The target is a DNA methylase adenine-specific domain-containing protein from Fusobacterium.

Target sequence: MDINKQIDQLIGVTESYKAPEKLLEIVLDYHRLKKVTLEMLKAHNYKMDYDWFHEYFQSEHADRKNNKQDFTPNSIGNLLIRLNRKTEGIIYEPACGTGGIIIQNWNVAREQYGILHFNPNDRLYICEELTDRTIPFLLFNLALRGVNAIVVQCDALTRKAKTFYHVFNENNDFMEISEVSKIEPFHAKKVLGEFGLVYYLDEEKEGEKIE

Starting nanobody, numbered sequentially along the chain: QVQLVESGGGLVQAGGSLRLSCAVSGRTSSSYAFGWFRQAPGKEREFVATINGGGTSTLYADSVKGRFTISRDTAKNMVFLQMNSLKIEDTALYYCAVNVVAVYLVWSNVGAWDYWGQGTQVTVSS

Computed backbone of the complex, before any changes:
Amino acid sequence: MDINKQIDQLIGVTESYKAPEKLLEIVLDYHRLKKVTLEMLKAHNYKMDYDWFHEYFQSEHADRKNNKQDFTPNSIGNLLIRLNRKTEGIIYEPACGTGGIIIQNWNVAREQYGILHFNPNDRLYICEELTDRTIPFLLFNLALRGVNAIVVQCDALTRKAKTFYHVFNENNDFMEISEVSKIEPFHAKKVLGEFGLVYYLDEEKEGEKIE
Amino acid sequence: QVQLVESGGGLVQAGGSLRLSCAVSGRTSSSYAFGWFRQAPGKEREFVATINGGGTSTLYADSVKGRFTISRDTAKNMVFLQMNSLKIEDTALYYCAVNVVAVYLVWSNVGAWDYWGQGTQVTVSS
């Protein structure tokens, strides 16, 4: 069976372009997320060391671009950071896509510390991604690995944010799936501000002209 | 909105014990974290202890480890701080707080906490 068709079936869509919206509903419902995650793990032979959605997420637009984003000077700098990256504390990734770089970091940490010393609370991933099509897959990839993360749907350059998500492993157990929820902007910005990250809302800019 | 009311403070001799309670009311979520902080006269508010919503993960300031125990009664929506082997330097106004976006790495940071109670005084005498 075509794996992309199987992913469509597990998400519960007949047409792939509907998958992002449906997957977002699933990830925000912990019971449904757990159920779908088990089926997705089975479909991928329980392999968690890569991004299952890289090829699935491929859009007509992305395929024609053929990884043009990987050739920027920032891509070279990101490679150097990955070669010397830390595996605990705050891990900030602007424009993280469906989470490939985060998955690499997670897998290195998992191998480095082993089952007995790999604690979700030792890391917070802060992920920035722009599009409605990408965010649900990013959230799913983070949650299934039991990480702690804050995901900001934003333009990383203008700092204009649409939505804030919390990926939360309540029990500090890497064997458990994280819960995913939307965060009220006030609370999200308070925590993110502790790390020096600033965001603006469209309504917040209009609110600055308050009558 | 979340409201927090501390109780159980008072005067106690050094070496004694005291149990603080925090009644949590309003809309809550299992994803919240709960904590105790304290502020001694002339000092900044400092972290004491934190517990997650499920009661399975805790964090303590080094100065209170082994002497203080944070716990939670989820059915009654209460948070407790059992303080044993009290020292004069434990004298402070003790605050209960809620962290809505529960991030372990910022639990010791006062600025990361969203809602606070009014505090309950603990005074340890020689």

Every structure and binding effect described here is a computed prediction, not a measurement.

What happens when the binder takes asparagine in place of Ser57 and arginine in place of Tyr115? Ser57, in CDR2, only grazes the target's Asn121 and Glu170, while Tyr115, in CDR3, rests against its His187. The pair is predicted to be harmful, so the starting nanobody remains the current lead. The variant cannot be placed reliably on the target. Losing the ring against His187 may matter, but either substitution could be responsible.

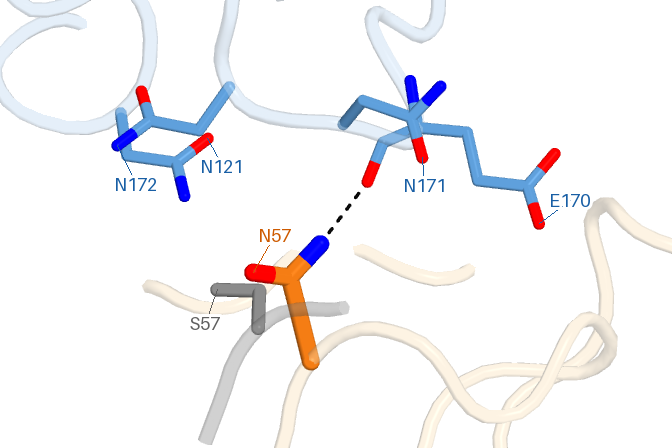
Asparagine in place of Ser57 near target Asn121, Glu170 and Asn171, with the old side chain gray, the new one orange and target residues blue. Here and below, any dashes link polar atoms that lie close in one sampled model; the text counts only contacts that most of the models share.

How does CDR3 respond to proline in place of Ala102 and tryptophan in place of Leu105? Ala102 makes a backbone hydrogen bond to target His166 and touches Phe168, and Leu105 nestles among target Gly89, Ile90, Arg123 and Leu124. Computed binding goes down, and neither substitution is kept. The new contacts are uncertain, though proline has no backbone NH to donate and tryptophan may be too large for the leucine's niche.

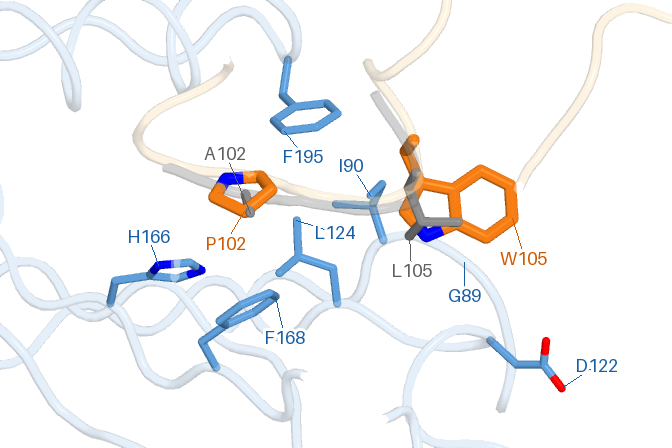
Proline at 102 and tryptophan at 105, with target Ile90, Leu124, His166 and Phe168.

What about tyrosine in place of Asn52 with lysine in place of Val103? Asn52, in CDR2, hydrogen-bonds to the backbone of target Glu170, and Val103, in CDR3, lies against target Leu124 and Val191. This round is computed to be unfavorable and is set aside. No dependable structure emerges. A charge among hydrophobic side chains could be costly, as could losing the asparagine's bond.

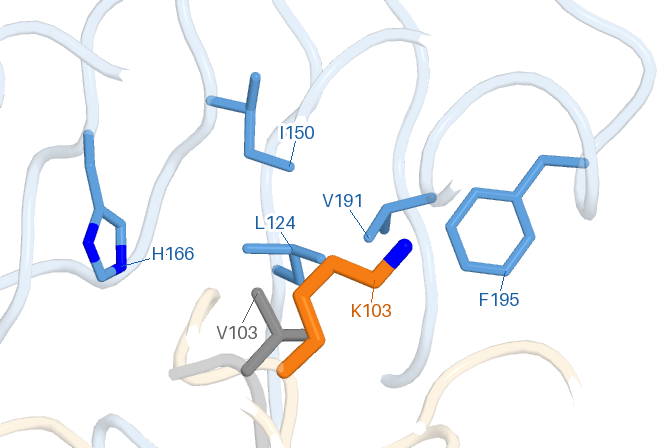
Lysine in place of Val103, with target Leu124, Ile150 and Val191.

What comes of alanine in place of Gly54 and tyrosine in place of Asn109? The backbone of Gly54, in CDR2, hydrogen-bonds to target Glu170, while Asn109, in CDR3, bonds to target Glu194. The substitutions are predicted to stabilize the complex, and both enter the current lead. Each trades its hydrogen bond for packing against the same glutamate, and binder Val106 gains contact with target Val191. A closer fit may explain the gain, though this round cannot divide the credit.

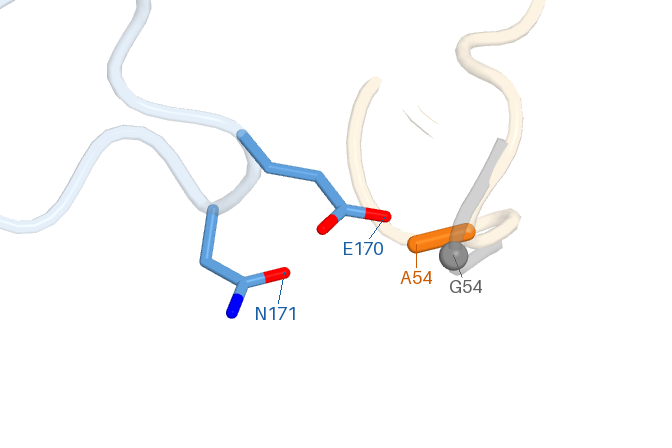
Alanine in place of Gly54, beside target Glu170 and Asn171.

How does the binder fare with phenylalanine in place of Asn99 and histidine in place of Tyr115? Both lie in CDR3, where Asn99 just brushes target Val191 and Tyr115 leans on target His187. By the model, this variant is far less likely to bind, and it is dropped. Its placement is unresolved. A ring at 99 might crowd the loop, or histidine might cover His187 less well.

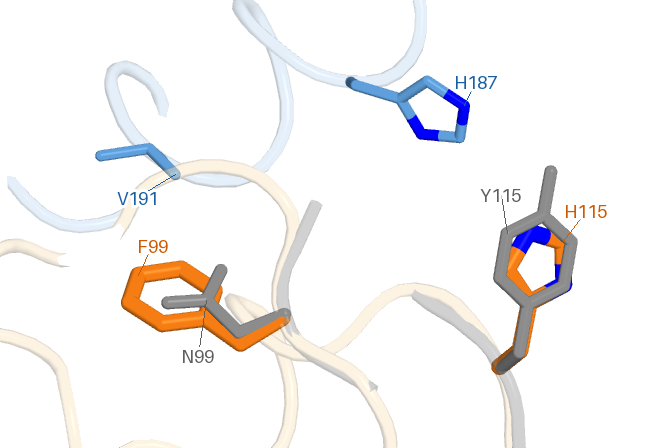
Phenylalanine at 99 and histidine at 115, overlaid on the earlier pose near target His187 and Val191.

What follows from tyrosine in place of Ala54 and arginine in place of Gly111? Ala54 sits against target Glu170, and Gly111, in CDR3, lightly touches target Lys190 and Glu194. Computed binding goes down sharply, leaving the current lead unchanged. There is no trustworthy pose to inspect. Both substitutions put a large side chain where there was little or none, so crowding is plausible.

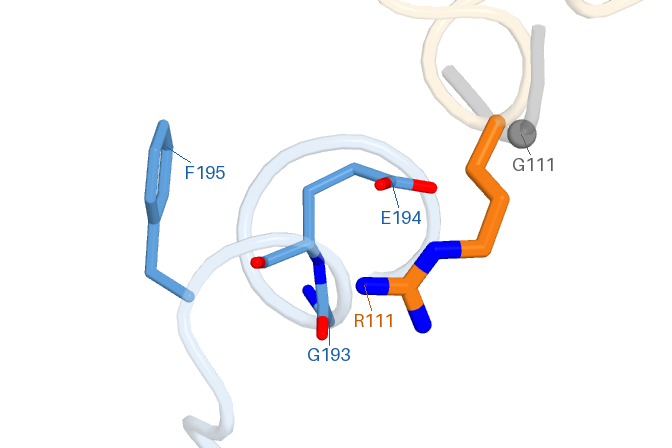
Arginine in place of Gly111, overlaid on the earlier pose near target Gly193, Glu194 and Phe195.

What does proline in place of Tyr104 do? This CDR3 tyrosine rests on target Asn121. The substitution is predicted to be very harmful and is not kept. The model cannot settle on a bound arrangement. Proline removes the aromatic ring and restricts the backbone, which could also misalign the binder's neighboring Val103 and Leu105.

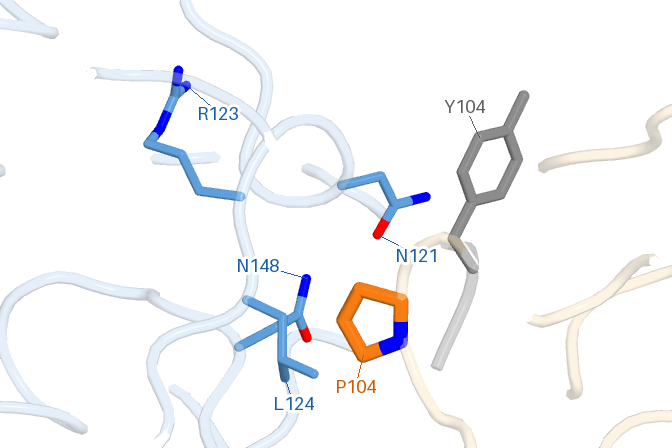
Proline in place of Tyr104, overlaid on the earlier pose near target Asn121, Arg123 and Leu124.

What is the effect of glycine in place of Ser31 with serine in place of Val101? Ser31, in CDR1, touches target Phe168, while Val101, in CDR3, is surrounded by target Ile150, His166, Ile183, His187 and Val191. The pair is predicted to destabilize the complex greatly and is discarded. No contacts can be assigned with confidence. A small polar serine probably suits the valine's largely hydrophobic pocket poorly, although the glycine may contribute too.

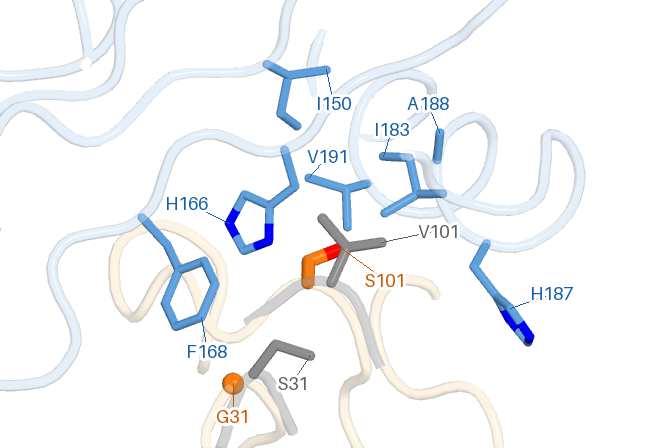
Serine at 101 and glycine at 31, overlaid on the earlier pose with target Phe168, Ile183 and Val191.

And phenylalanine in place of Tyr104? The ring that meets target Asn121 stays, and only its hydroxyl goes. This is computed to be unfavorable, so tyrosine is retained. Phe104 still touches Asn121, but binder Ala102 loses its backbone hydrogen bond to target His166. The hydroxyl may help position the loop, though the contacts do not show how.

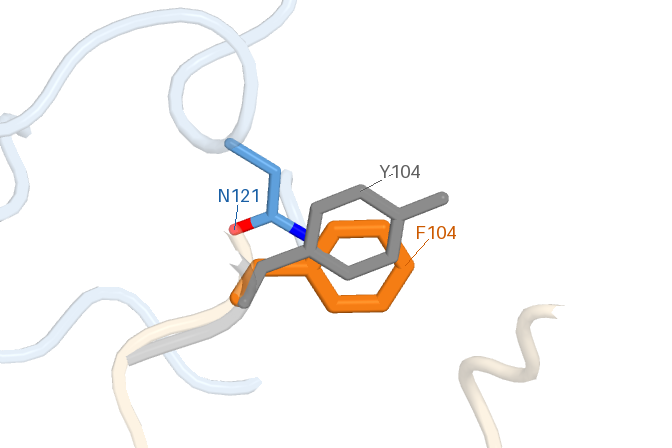
Phenylalanine in place of Tyr104, beside target Asn121.

How does serine in place of Tyr109 compare with the current lead? The tyrosine lies against target Glu194, on a helix. Computed binding goes down, and the serine is not adopted. Ser109 does form a hydrogen bond to Glu194, which suggests that the ring's broad contact is worth more here than a bond for which water can compete.

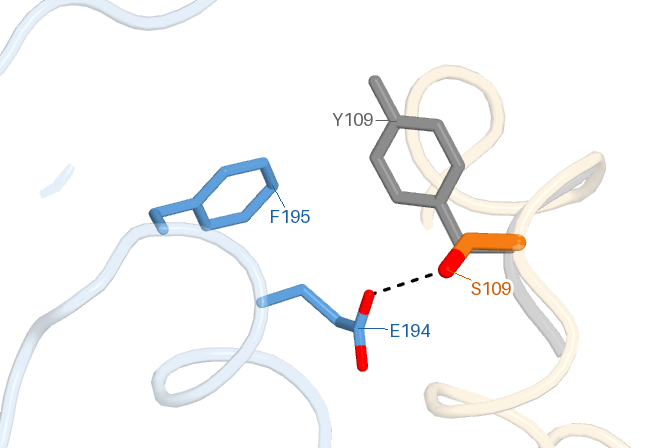
Serine in place of Tyr109, with target Glu194 and Phe195.

What if glycine in place of Ala54 accompanies serine in place of Tyr109? The outgoing residues press against target Glu170 and Glu194, respectively. The combination is predicted to be harmful, and the current lead stands. Both positions now hydrogen-bond to their glutamates, Gly54 through its backbone. However, binder Thr56 and Ala102 lose their bonds to target Asn171 and His166, and binder Asp114 loses contact with target Lys190. The two new bonds apparently fail to offset a looser fit.

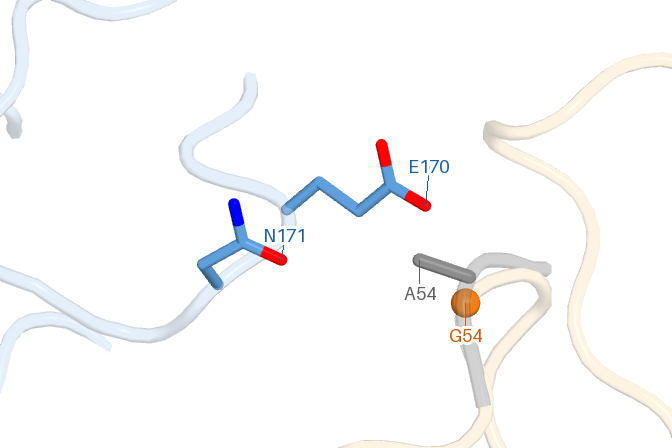
Glycine in place of Ala54, beside target Glu170 and Asn171.

What happens with asparagine in place of Tyr109? This restores the starting residue where the ring meets target Glu194. By the model, the variant is less likely to bind, so Tyr109 stays. The hydrogen bond to Glu194 returns, but binder Val106 and Asp114 lose their packing with target Val191 and Lys190. This round isolates a benefit of the tyrosine, which may help seat CDR3 along the target helix.

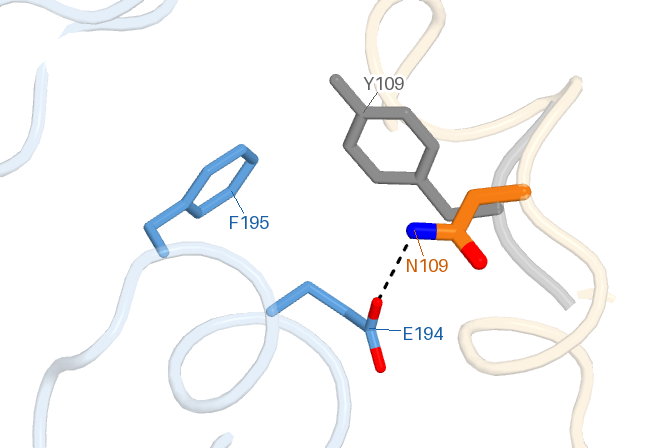
Asparagine in place of Tyr109, with target Glu194 and Phe195.

How do phenylalanine in place of Asn99 and glutamine in place of Val101 fare together? Asn99 scarcely reaches target Val191, whereas Val101 fills the pocket lined by target Ile150, His166, Ile183, His187 and Val191. The round is computed to be strongly unfavorable, and neither is carried forward. The pose is uncertain. Glutamine may be too long and polar for the pocket, but Phe99 also figured in an earlier steep drop, so the cause remains open.

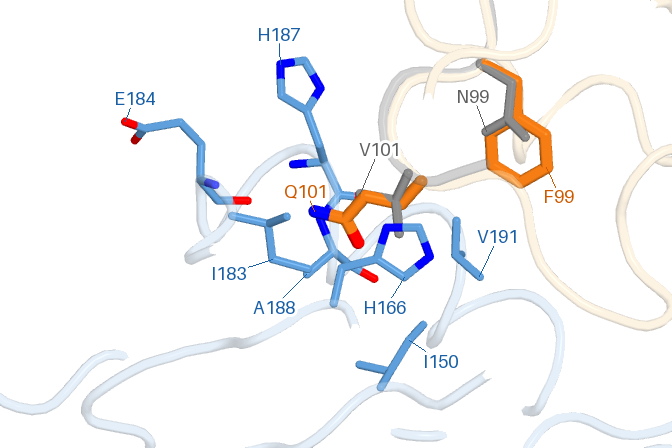
Glutamine at 101 and phenylalanine at 99, overlaid on the earlier pose with target Ile183, His187 and Val191.

What do serine in place of Ala54 and threonine in place of Ser57 do in CDR2? Ala54 contacts target Glu170, and Ser57 only skims target Asn121, Glu170 and Asn172. The pair is predicted to be helpful and joins the current lead. Ser54 keeps the packing and hydrogen-bonds to Glu170 through both backbone and side chain, as well as to target Asn171. Binder Gly53 gains a backbone bond to Glu170, while Thr57 stays peripheral. The contacts point to the new polar network, although neither substitution is tested alone.

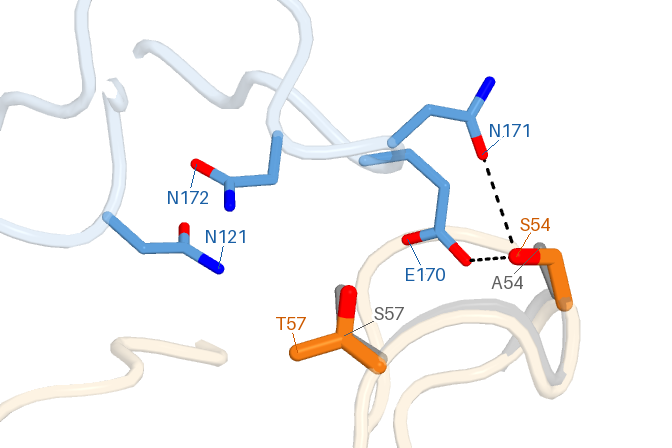
Serine at 54 and threonine at 57, with target Asn121, Glu170, Asn171 and Asn172.

What about leucine in place of Ser54? The serine lies against target Glu170 and bonds to both it and Asn171. Leucine is predicted to destabilize the complex severely, so serine remains. No reliable pose is found. Leucine's side chain cannot make those bonds, but alanine's cannot either and is tolerated, so bulk is probably part of the problem. That would also fit the round with tyrosine here.

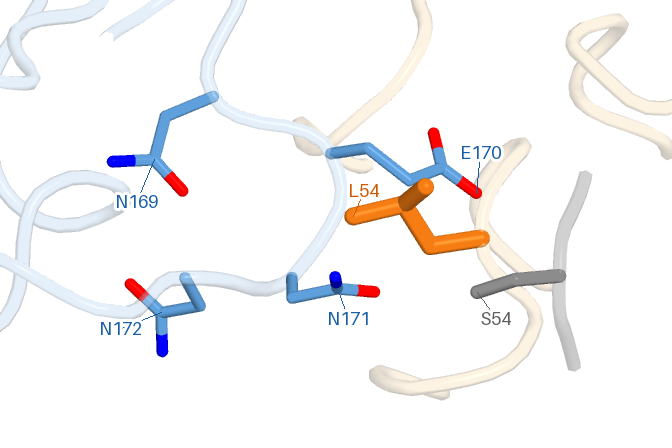
Leucine in place of Ser54, overlaid on the earlier pose near target Asn169, Glu170 and Asn171.

What results from threonine in place of Ser31 and isoleucine in place of Tyr104? The old side chains touch target Phe168 and Asn121, respectively. Computed binding goes down steeply, and both are left behind. The new residues keep those contacts, but binder Ala102 loses its backbone bond to target His166. The same loss with Phe104 casts suspicion on position 104, though the contacts do not explain the size of the drop.

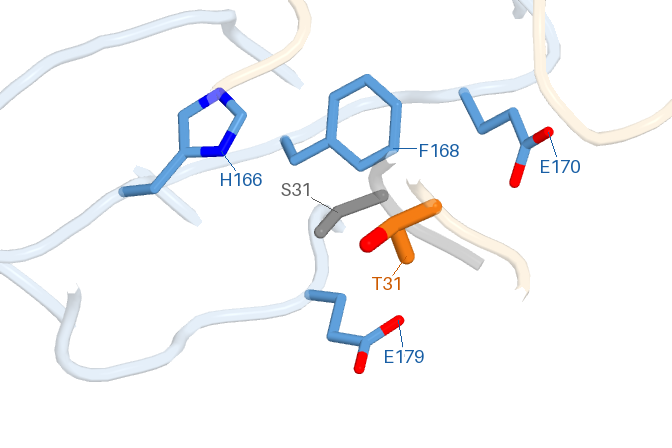
Threonine in place of Ser31, with target His166, Phe168 and Glu179.

How does the binder respond to lysine in place of Ser31? The serine sits against the ring of target Phe168. Computed binding goes up, and this variant becomes the current lead. Lys31 still touches Phe168 and also reaches target Glu179, packing against it and forming a salt bridge. Its long hydrocarbon stem probably preserves the ring contact while carrying a positive charge to an acid beyond serine's reach.

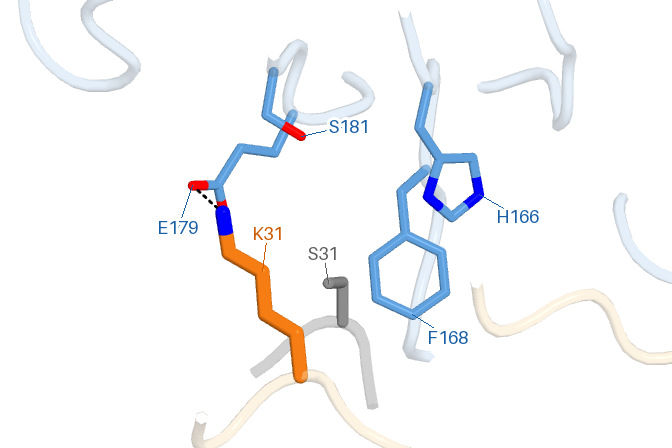
Lysine in place of Ser31, with target Phe168, Glu179 and Ser181.

Which design comes out best overall? It carries Lys31, Ser54, Thr57 and Tyr109. By the model, it is far more likely to bind than the starting nanobody, and its interface is predicted with confidence.

Final sequence: QVQLVESGGGLVQAGGSLRLSCAVSGRTSSKYAFGWFRQAPGKEREFVATINGSGTTTLYADSVKGRFTISRDTAKNMVFLQMNSLKIEDTALYYCAVNVVAVYLVWSYVGAWDYWGQGTQVTVSS

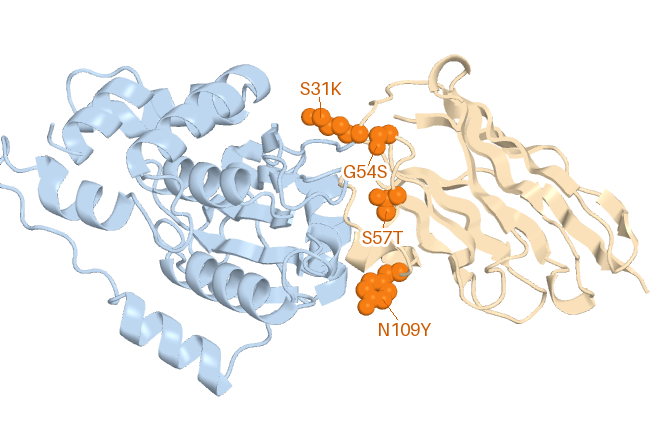
The final complex, with the target pale blue, the binder pale orange and side chains that differ from the start as orange spheres.

What does this target want from a binder? The predictions favor a hydrophobic CDR3 core, with Val101, Val103, Leu105 and Val106 covering target Ile90, Leu124, Ile183, Val191 and Phe195, and the backbone of binder Ala102 bonded to target His166. They prefer tyrosine at binder positions 104 and 109, against target Asn121 and Glu194, and the best design keeps Asp114 and Tyr115 on target His187. Outside CDR3, they favor a small hydrogen-bonding residue at 54 for target Glu170 and Asn171, and a long, positive side chain at 31 spanning target Phe168 and Glu179.

The predictions argue against bulk at binder position 54, proline or phenylalanine at 104, and trading the ring at 109 for a small polar group. Less certainly, since these come only from paired substitutions, they discourage polar or charged residues at 101 and 103, proline at 102, and large side chains at 99, 105 and 111.